# Reading the surface of SdpR with a minibinder

The surface we are looking at is part helix and part strand, with short loops at its edges. It belongs to SdpR, a transcriptional repressor from Blastopirellula, and an 86-residue minibinder covers it with its first and fourth helices. Nothing here is measured: every structure and every effect on binding is a prediction.

The target sequence: MSSAQDPAEIPGADACANYLKALADPHRLQIIRALQQGAMSVSDIALLLELEIANASHHLRVLYHAQIVKTHKDGKFVYYEVNPAFLKSKAASSFDFGCCQFDLRNLE

The starting binder: PLTKEKMMELDDKMLDILEQYKSEEDAKKKIDELKEMMPGDPKLDELMDEFFEAMLEYKKGDKETFDEVFSAQQDVMDYLEELLNQ

Modelled complex:
Amino acid sequence: MSSAQDPAEIPGADACANYLKALADPHRLQIIRALQQGAMSVSDIALLLELEIANASHHLRVLYHAQIVKTHKDGKFVYYEVNPAFLKSKAASSFDFGCCQFDLRNLE
Amino acid sequence: PLTKEKMMELDDKMLDILEQYKSEEDAKKKIDELKEMMPGDPKLDELMDEFFEAMLEYKKGDKETFDEVFSAQQDVMDYLEELLNQ
């Protein structure tokens, strides 16, 4: 039962659907593409995407709860980054959820 | 009982309070309502109070303090994950 929460294993249909649901939003796809360039705070994301700070945080928390992104703290700041378990390499533009691969190119 | 769905709901509602902020009294009432939704846990209550205080500092007009709001929010979630994984 707990294996569905391990991104390093092949997830079942429910876990896979949850990853896809978390990505089914234009802003969240843009956030993921931005985070492929490096870790960013909520304020960085809000500025980049021209979103209100609380709205940007809502999107990031959806991705966080789906385990697609992880957080780390540097002093008072919370930075988000793509969960390394889903990257083939740091230079890769694709995500590997085990059940499927995702290539995020040409997002506007 | 604590579930991942309740954690996600709390996380989202804490951000709603920040986004819909009207006054200290209104925000305090909403934080207290959220505490009633959760299991009675003094550490959780303390962390939620820290989120409330950080939000008040942010609303005093210092934009750089909003990172403290998100740090306090993450502290709440980190603690809830510890409880869920026991």

On the target, helices supply V42, S43, I53, A54, S57, H58, R61, Y64 and H65, while strands supply T71, K73, F77 and V78. The binder's helix 1 lies along the stretch from A54 to H65, and its helix 4 reaches across to the strands. At each step a script makes substitutions in the binder, and we compare the result with the working design, the best one so far.

## 1. D67F and Q74L

With D67F and Q74L, computed binding goes down sharply. In helix 4, D67 rests against the target's F77, and Q74 hydrogen-bonds to the target's R61 and Y64. Leucine cannot make those bonds, which may be the trouble. But the variant has no reliable placement on the target, so we cannot inspect its contacts or divide the blame.

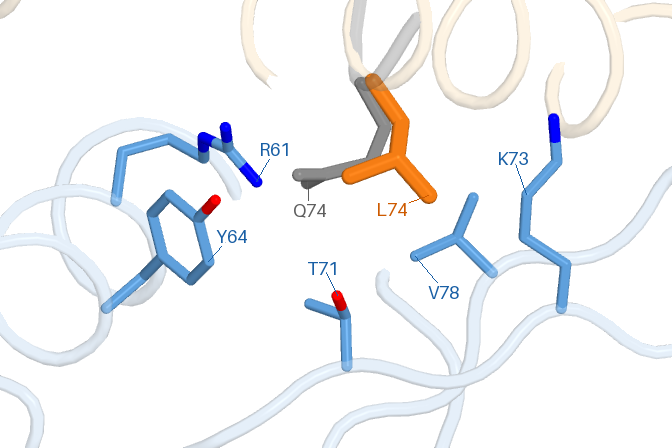
Q74L, laid onto the earlier design's pose near target R61, Y64 and T71, with the old side chain gray, the new one orange and target residues blue. Only one of the repeated predictions is pictured each time, with dashes for its possible hydrogen bonds; the text goes by what most predictions agree on, which may be fewer bonds.

## 2. D16G and F70Y

The pair D16G and F70Y is inferior by the score. The binder's F70, in helix 4, sits against the target's V42, I53 and S57. Tyrosine leaves I53, meets R61 and hydrogen-bonds to the target's Y80, so its hydroxyl seems to draw the ring away from a partly nonpolar seat.

In helix 1, glycine removes a faint contact with target H58 and may loosen the helix. The binder's D12 and E19 both lose their hydrogen bonds to that histidine.

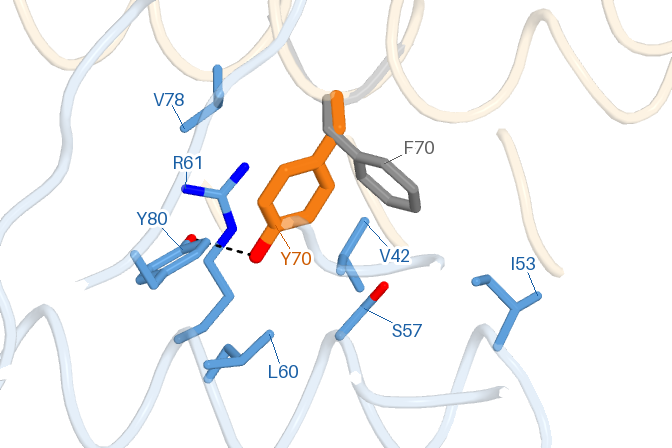
F70Y among target V42, I53, S57, R61 and Y80.

## 3. M8L and L15D

Next come M8L and L15D, and computed binding goes down a long way. Both lie in helix 1. Leucine at 8 keeps methionine's contact with target H65. Aspartate at 15, however, gives up leucine's seat on target S57 and H58 for a salt bridge with R61, and the binder's D12 and E19 let go of H58. The new charge pair probably cannot repay the lost packing.

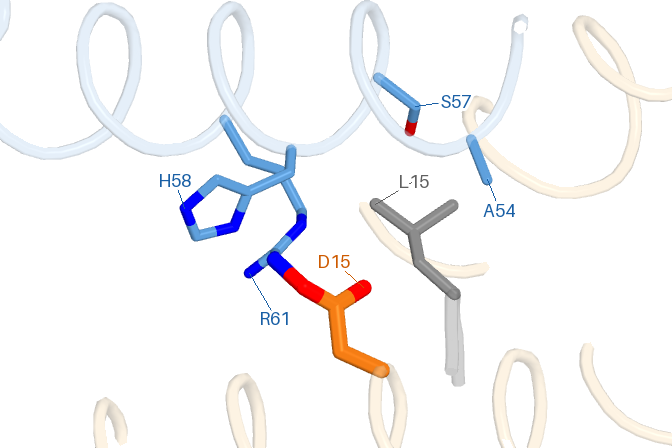
L15D beside target A54, S57, H58 and R61.

## 4. D11Y and M77L

D11Y with M77L gives a design that is inferior by the score. The binder's D11, in helix 1, makes a salt bridge with target R61 and a hydrogen bond to H65. Tyrosine makes neither and leans on R61 and Y64, while the binder's L15 comes away from S57 and H58. Position 77, in helix 4, only grazes the target before and after, so the lost aspartate is the likelier cause.

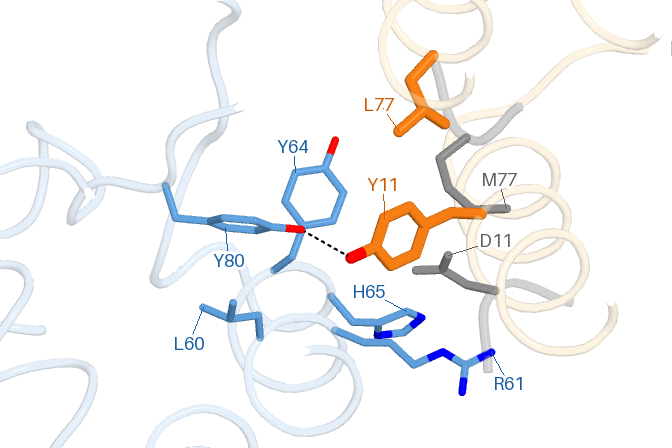
D11Y and M77L near target R61, Y64 and H65.

## 5. M8H and D11Y

When D11Y comes with M8H, computed binding goes down steeply. Both original residues touch target H65, so its two partners in helix 1 change at once. The complex is now too uncertain to read. Since the previous tyrosine variant still finds a position, histidine at 8 may add to the damage.

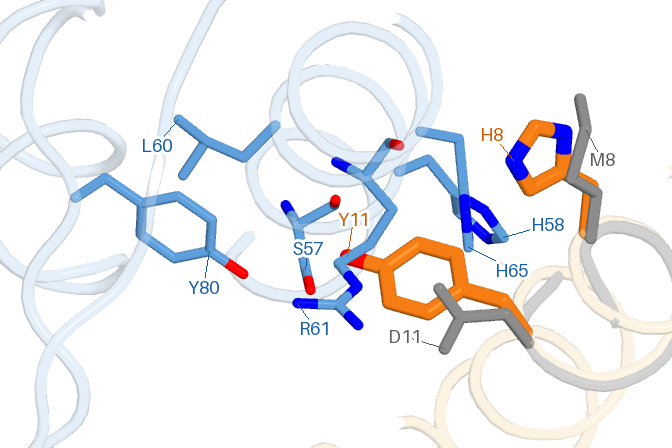
D11Y and M8H, laid onto the earlier design's pose near target H58, R61 and H65.

## 6. D11N and Y58H

The combination of D11N and Y58H is far inferior by the score. The binder's Y58, in helix 3, has no lasting contact with the target, though it could matter to the fold. Asparagine at 11 keeps aspartate's size but lacks the charge that pairs with target R61. That makes the charge a suspect, although no trustworthy arrangement emerges to confirm it.

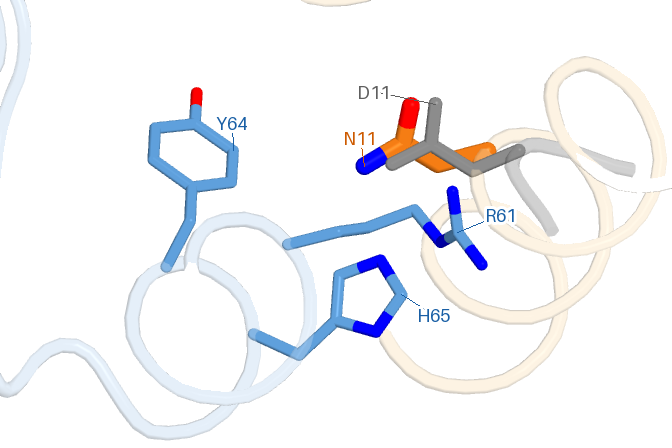
D11N beside target R61, Y64 and H65.

## 7. D67N and Q74M

For D67N and Q74M, computed binding goes down heavily. Asparagine neutralizes the binder residue next to target F77. Methionine has roughly glutamine's reach, but no amide to offer the target's R61 and Y64. As in step 1, the binder's position becomes uncertain, and because both steps change 67 and 74 together, neither singles one out.

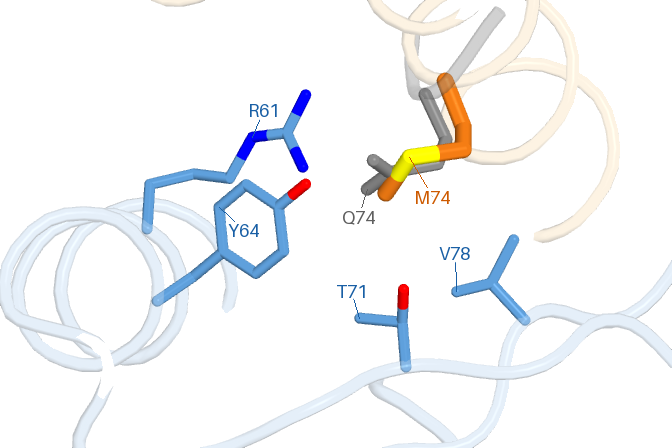
Q74M near target R61, Y64, T71 and V78.

## 8. L18F and D67E

With L18F and D67E, computed binding goes up, and this becomes the working design. Glutamate at 67 is one carbon longer than aspartate. It keeps the contact with target F77 and adds a hydrogen bond to S43, plausibly thanks to that extra reach. In helix 1, L18 makes no regular contact, whereas phenylalanine just brushes target I53. Either substitution could contribute.

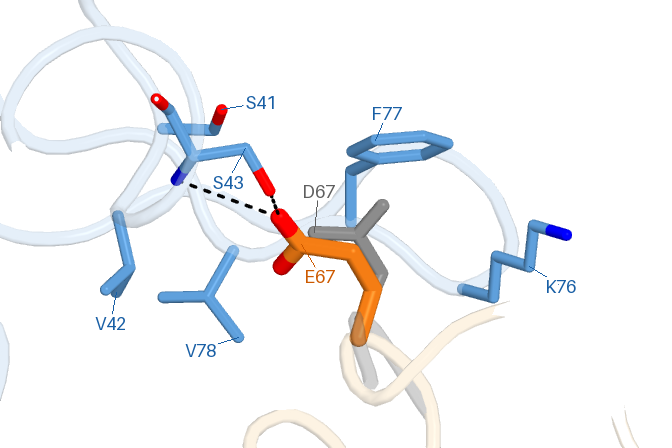
D67E near target S41, V42, S43 and F77.

## 9. D11E and E67D

D11E together with E67D is much inferior by the score, and the binder's placement is left unresolved. Both substitutions preserve charge. One shortens the side chain bonded to target S43, and the other lengthens the one fitted between target R61 and H65. The starting design sits on the target with D67, so suspicion leans toward position 11, where length may matter as well as charge.

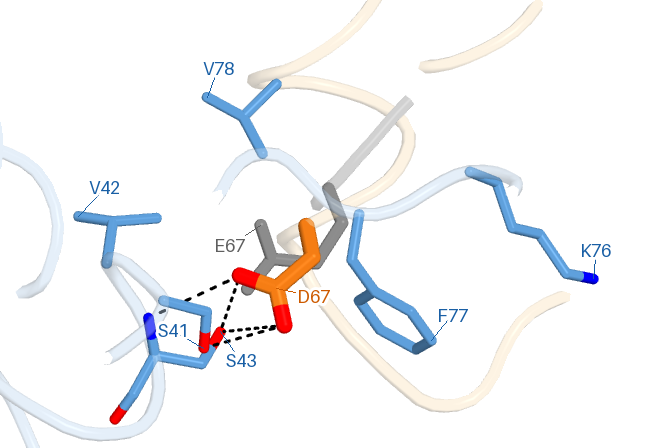
E67D near target S43, K76 and F77.

## 10. F18R and E81A

Computed binding goes down with F18R and E81A. Arginine at 18 trades a light touch on target I53 for a hydrogen bond to S57, and alanine at 81, in helix 4, drops a marginal contact with target Y64. Around them, three binder residues lose packing: L15 against S57, F66 against S43, and Q74 against Y64. The added hydrogen bond apparently does not offset the looser fit.

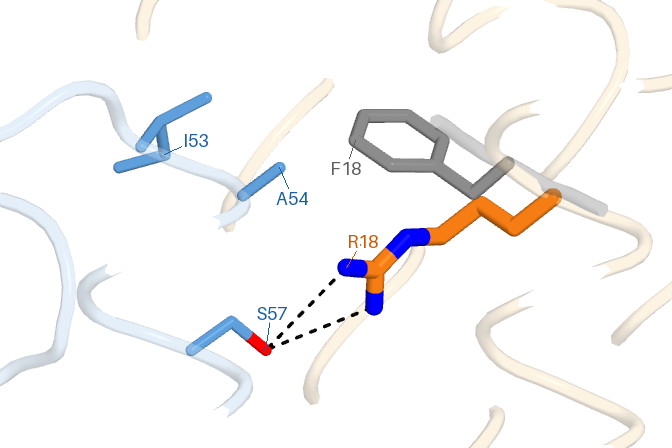
F18R beside target I53, A54 and S57.

## 11. E68W and Q74W

Two tryptophans, E68W and Q74W, leave the design far inferior by the score. The binder's E68, in helix 4, lies against target K76. Its Q74 is enclosed by target Y64, T71, K73 and V78 and still bonds to R61 and Y64. A bulky ring probably cannot reproduce that fit, but there is no dependable model of the complex to check.

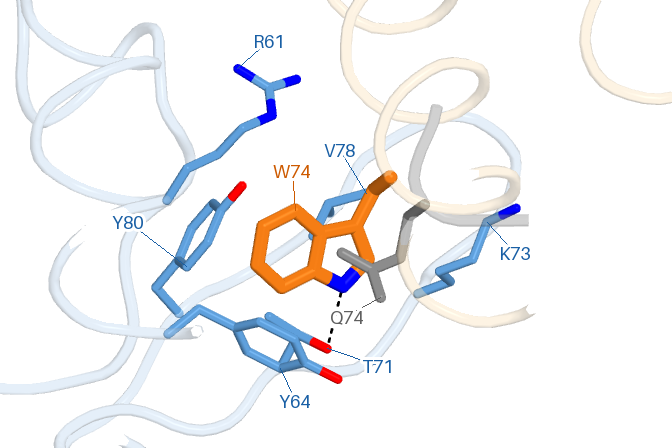
Q74W among target R61, Y64, T71, K73 and V78.

## 12. M77D and D78M

After M77D and D78M in helix 4, computed binding goes down by a wide margin. Both original residues only skim the target near Y64, as does the new methionine. Aspartate at 77 gains a salt bridge with target R61, while the binder's L15 loses S57. These small changes do not explain so large a drop. Still, as in step 3, another acid at R61 brings no net predicted benefit.

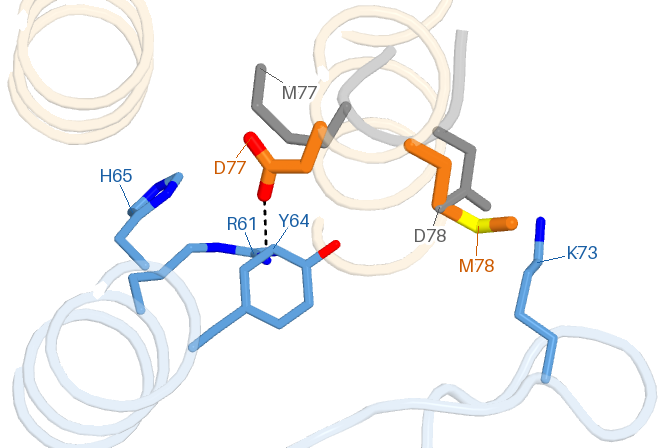
M77D and D78M near target R61, Y64, H65 and K73.

## 13. E19D and F70K

The variant carrying E19D and F70K is greatly inferior by the score. Aspartate at 19, in helix 1, keeps the hydrogen bond to target H58 but no longer reaches A54. Lysine at 70 bonds to target S57 and abandons V42 and I53, which are poor company for a charge. The binder's D11 and Q74 also lose their bonds to R61, suggesting that the disturbance spreads across the interface.

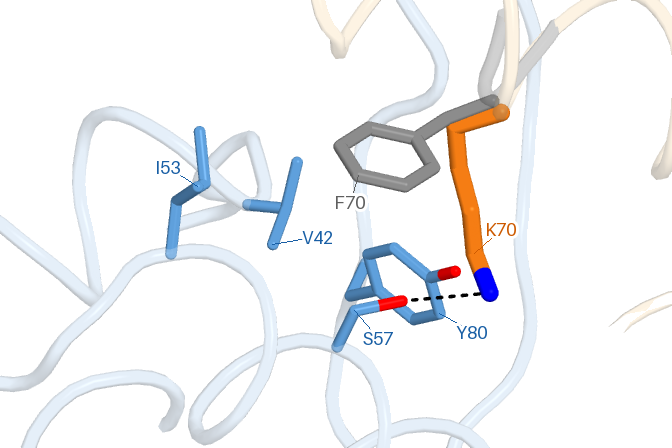
F70K beside target V42, I53, S57 and Y80.

## 14. E19Y and F66L

The pair E19Y and F66L is superior by the score and becomes the working design. Glutamate at 19 touches target A54 and bonds to H58. Tyrosine gives up that bond, but lays its ring across I53, A54 and S57 and hydrogen-bonds to both S57 and the backbone of I53. An aromatic ring with a polar tip seems well suited to this mixed patch.

Meanwhile, leucine at 66, in helix 4, meets target S43 and I53 more lightly than phenylalanine does, and the binder's F70 loses S57. The contacts point toward the tyrosine, although the smaller leucine might help by making room.

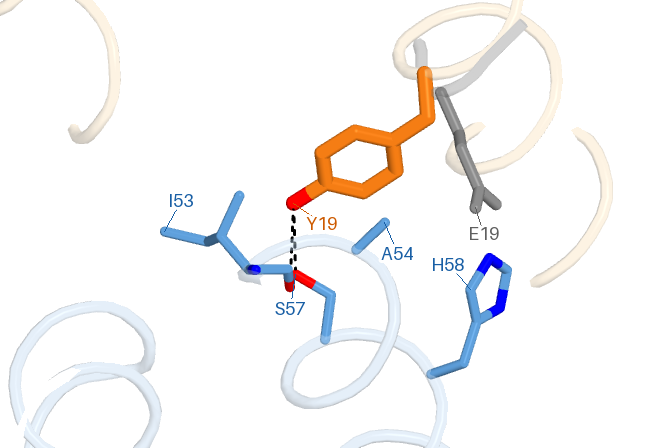
E19Y beside target I53, A54, S57 and H58.

## 15. M8I and K60N

With M8I and K60N, computed binding is about level, so the working design stays. Isoleucine lies against target H65 as methionine does, suggesting some latitude among nonpolar side chains there. Binder position 60, in helix 3, stays off the target. The hydrogen bond from the binder's D12 to target H58 disappears at no evident cost.

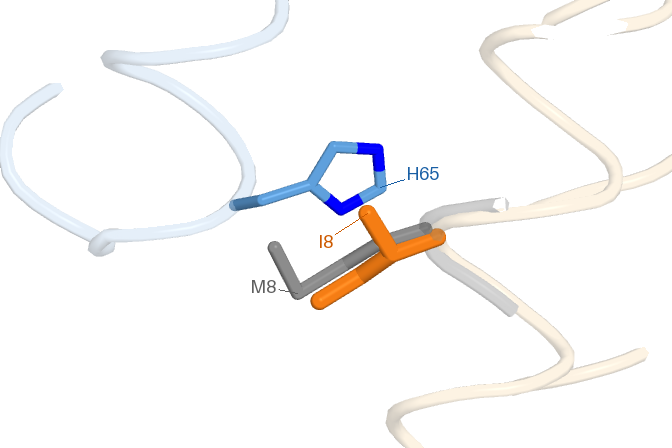
M8I next to target H65.

## 16. Q20N and N85A

Q20N and N85A are roughly even with the working design by the score, and are not kept. Neither position, in helices 1 and 4, engages the target before or after. Elsewhere the binder's E68 gains a salt bridge with K76, its E81 bonds to Y64, and its D12 loses H58. Such polar contacts can apparently come and go with little net effect.

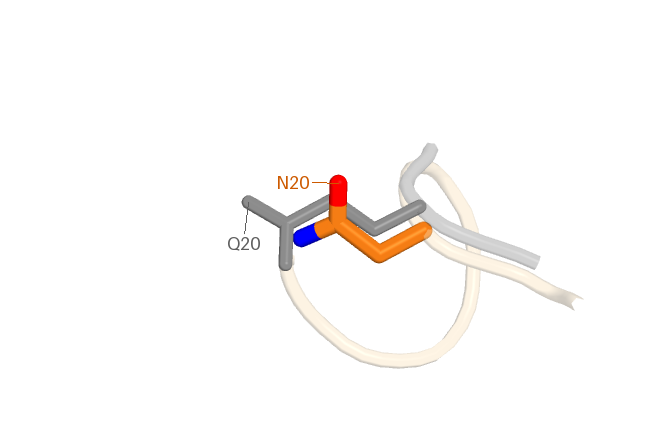
Q20N, with no target residue close enough to be drawn.

## What SdpR wants from a binder

The best design is the one from step 14, carrying L18F, E19Y, F66L and D67E. It is far superior to the start by the score, and its interface is predicted with confidence.

The final binder: PLTKEKMMELDDKMLDIFYQYKSEEDAKKKIDELKEMMPGDPKLDELMDEFFEAMLEYKKGDKETLEEVFSAQQDVMDYLEELLNQ

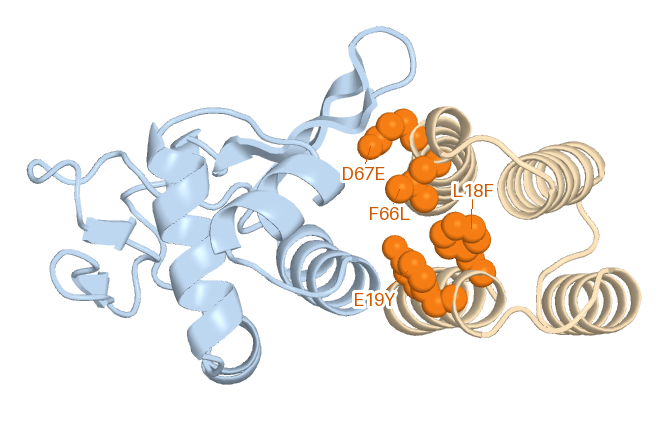
The whole final complex, with the target pale blue, the binder pale orange and the side chains that differ from the start as orange spheres.

Every substitution comes with a partner, so these preferences are inferences. On the binder's helix 1, the predictions favor aspartate at 11 for target R61 and H65, leucine at 15 against S57 and H58, and tyrosine at 19 over I53, A54 and S57. Methionine or isoleucine serves at 8, and the phenylalanine at 18 arrives with one of the two predicted gains.

On helix 4, they favor glutamate at 67 to reach target S43, phenylalanine at 70 against V42 and I53, and glutamine at 74 to bond with R61 and Y64. The binder's S71 and D75 hold target K73 with hydrogen bonds and a salt bridge, though neither is varied here.

The predictions argue against changing the size or charge of binder residue 11, replacing the amide at 74 with a hydrophobic side chain, and putting charges at 15, 18, 70 or 77. A new salt bridge or hydrogen bond is no guarantee of better computed binding, especially when existing packing is lost along the way.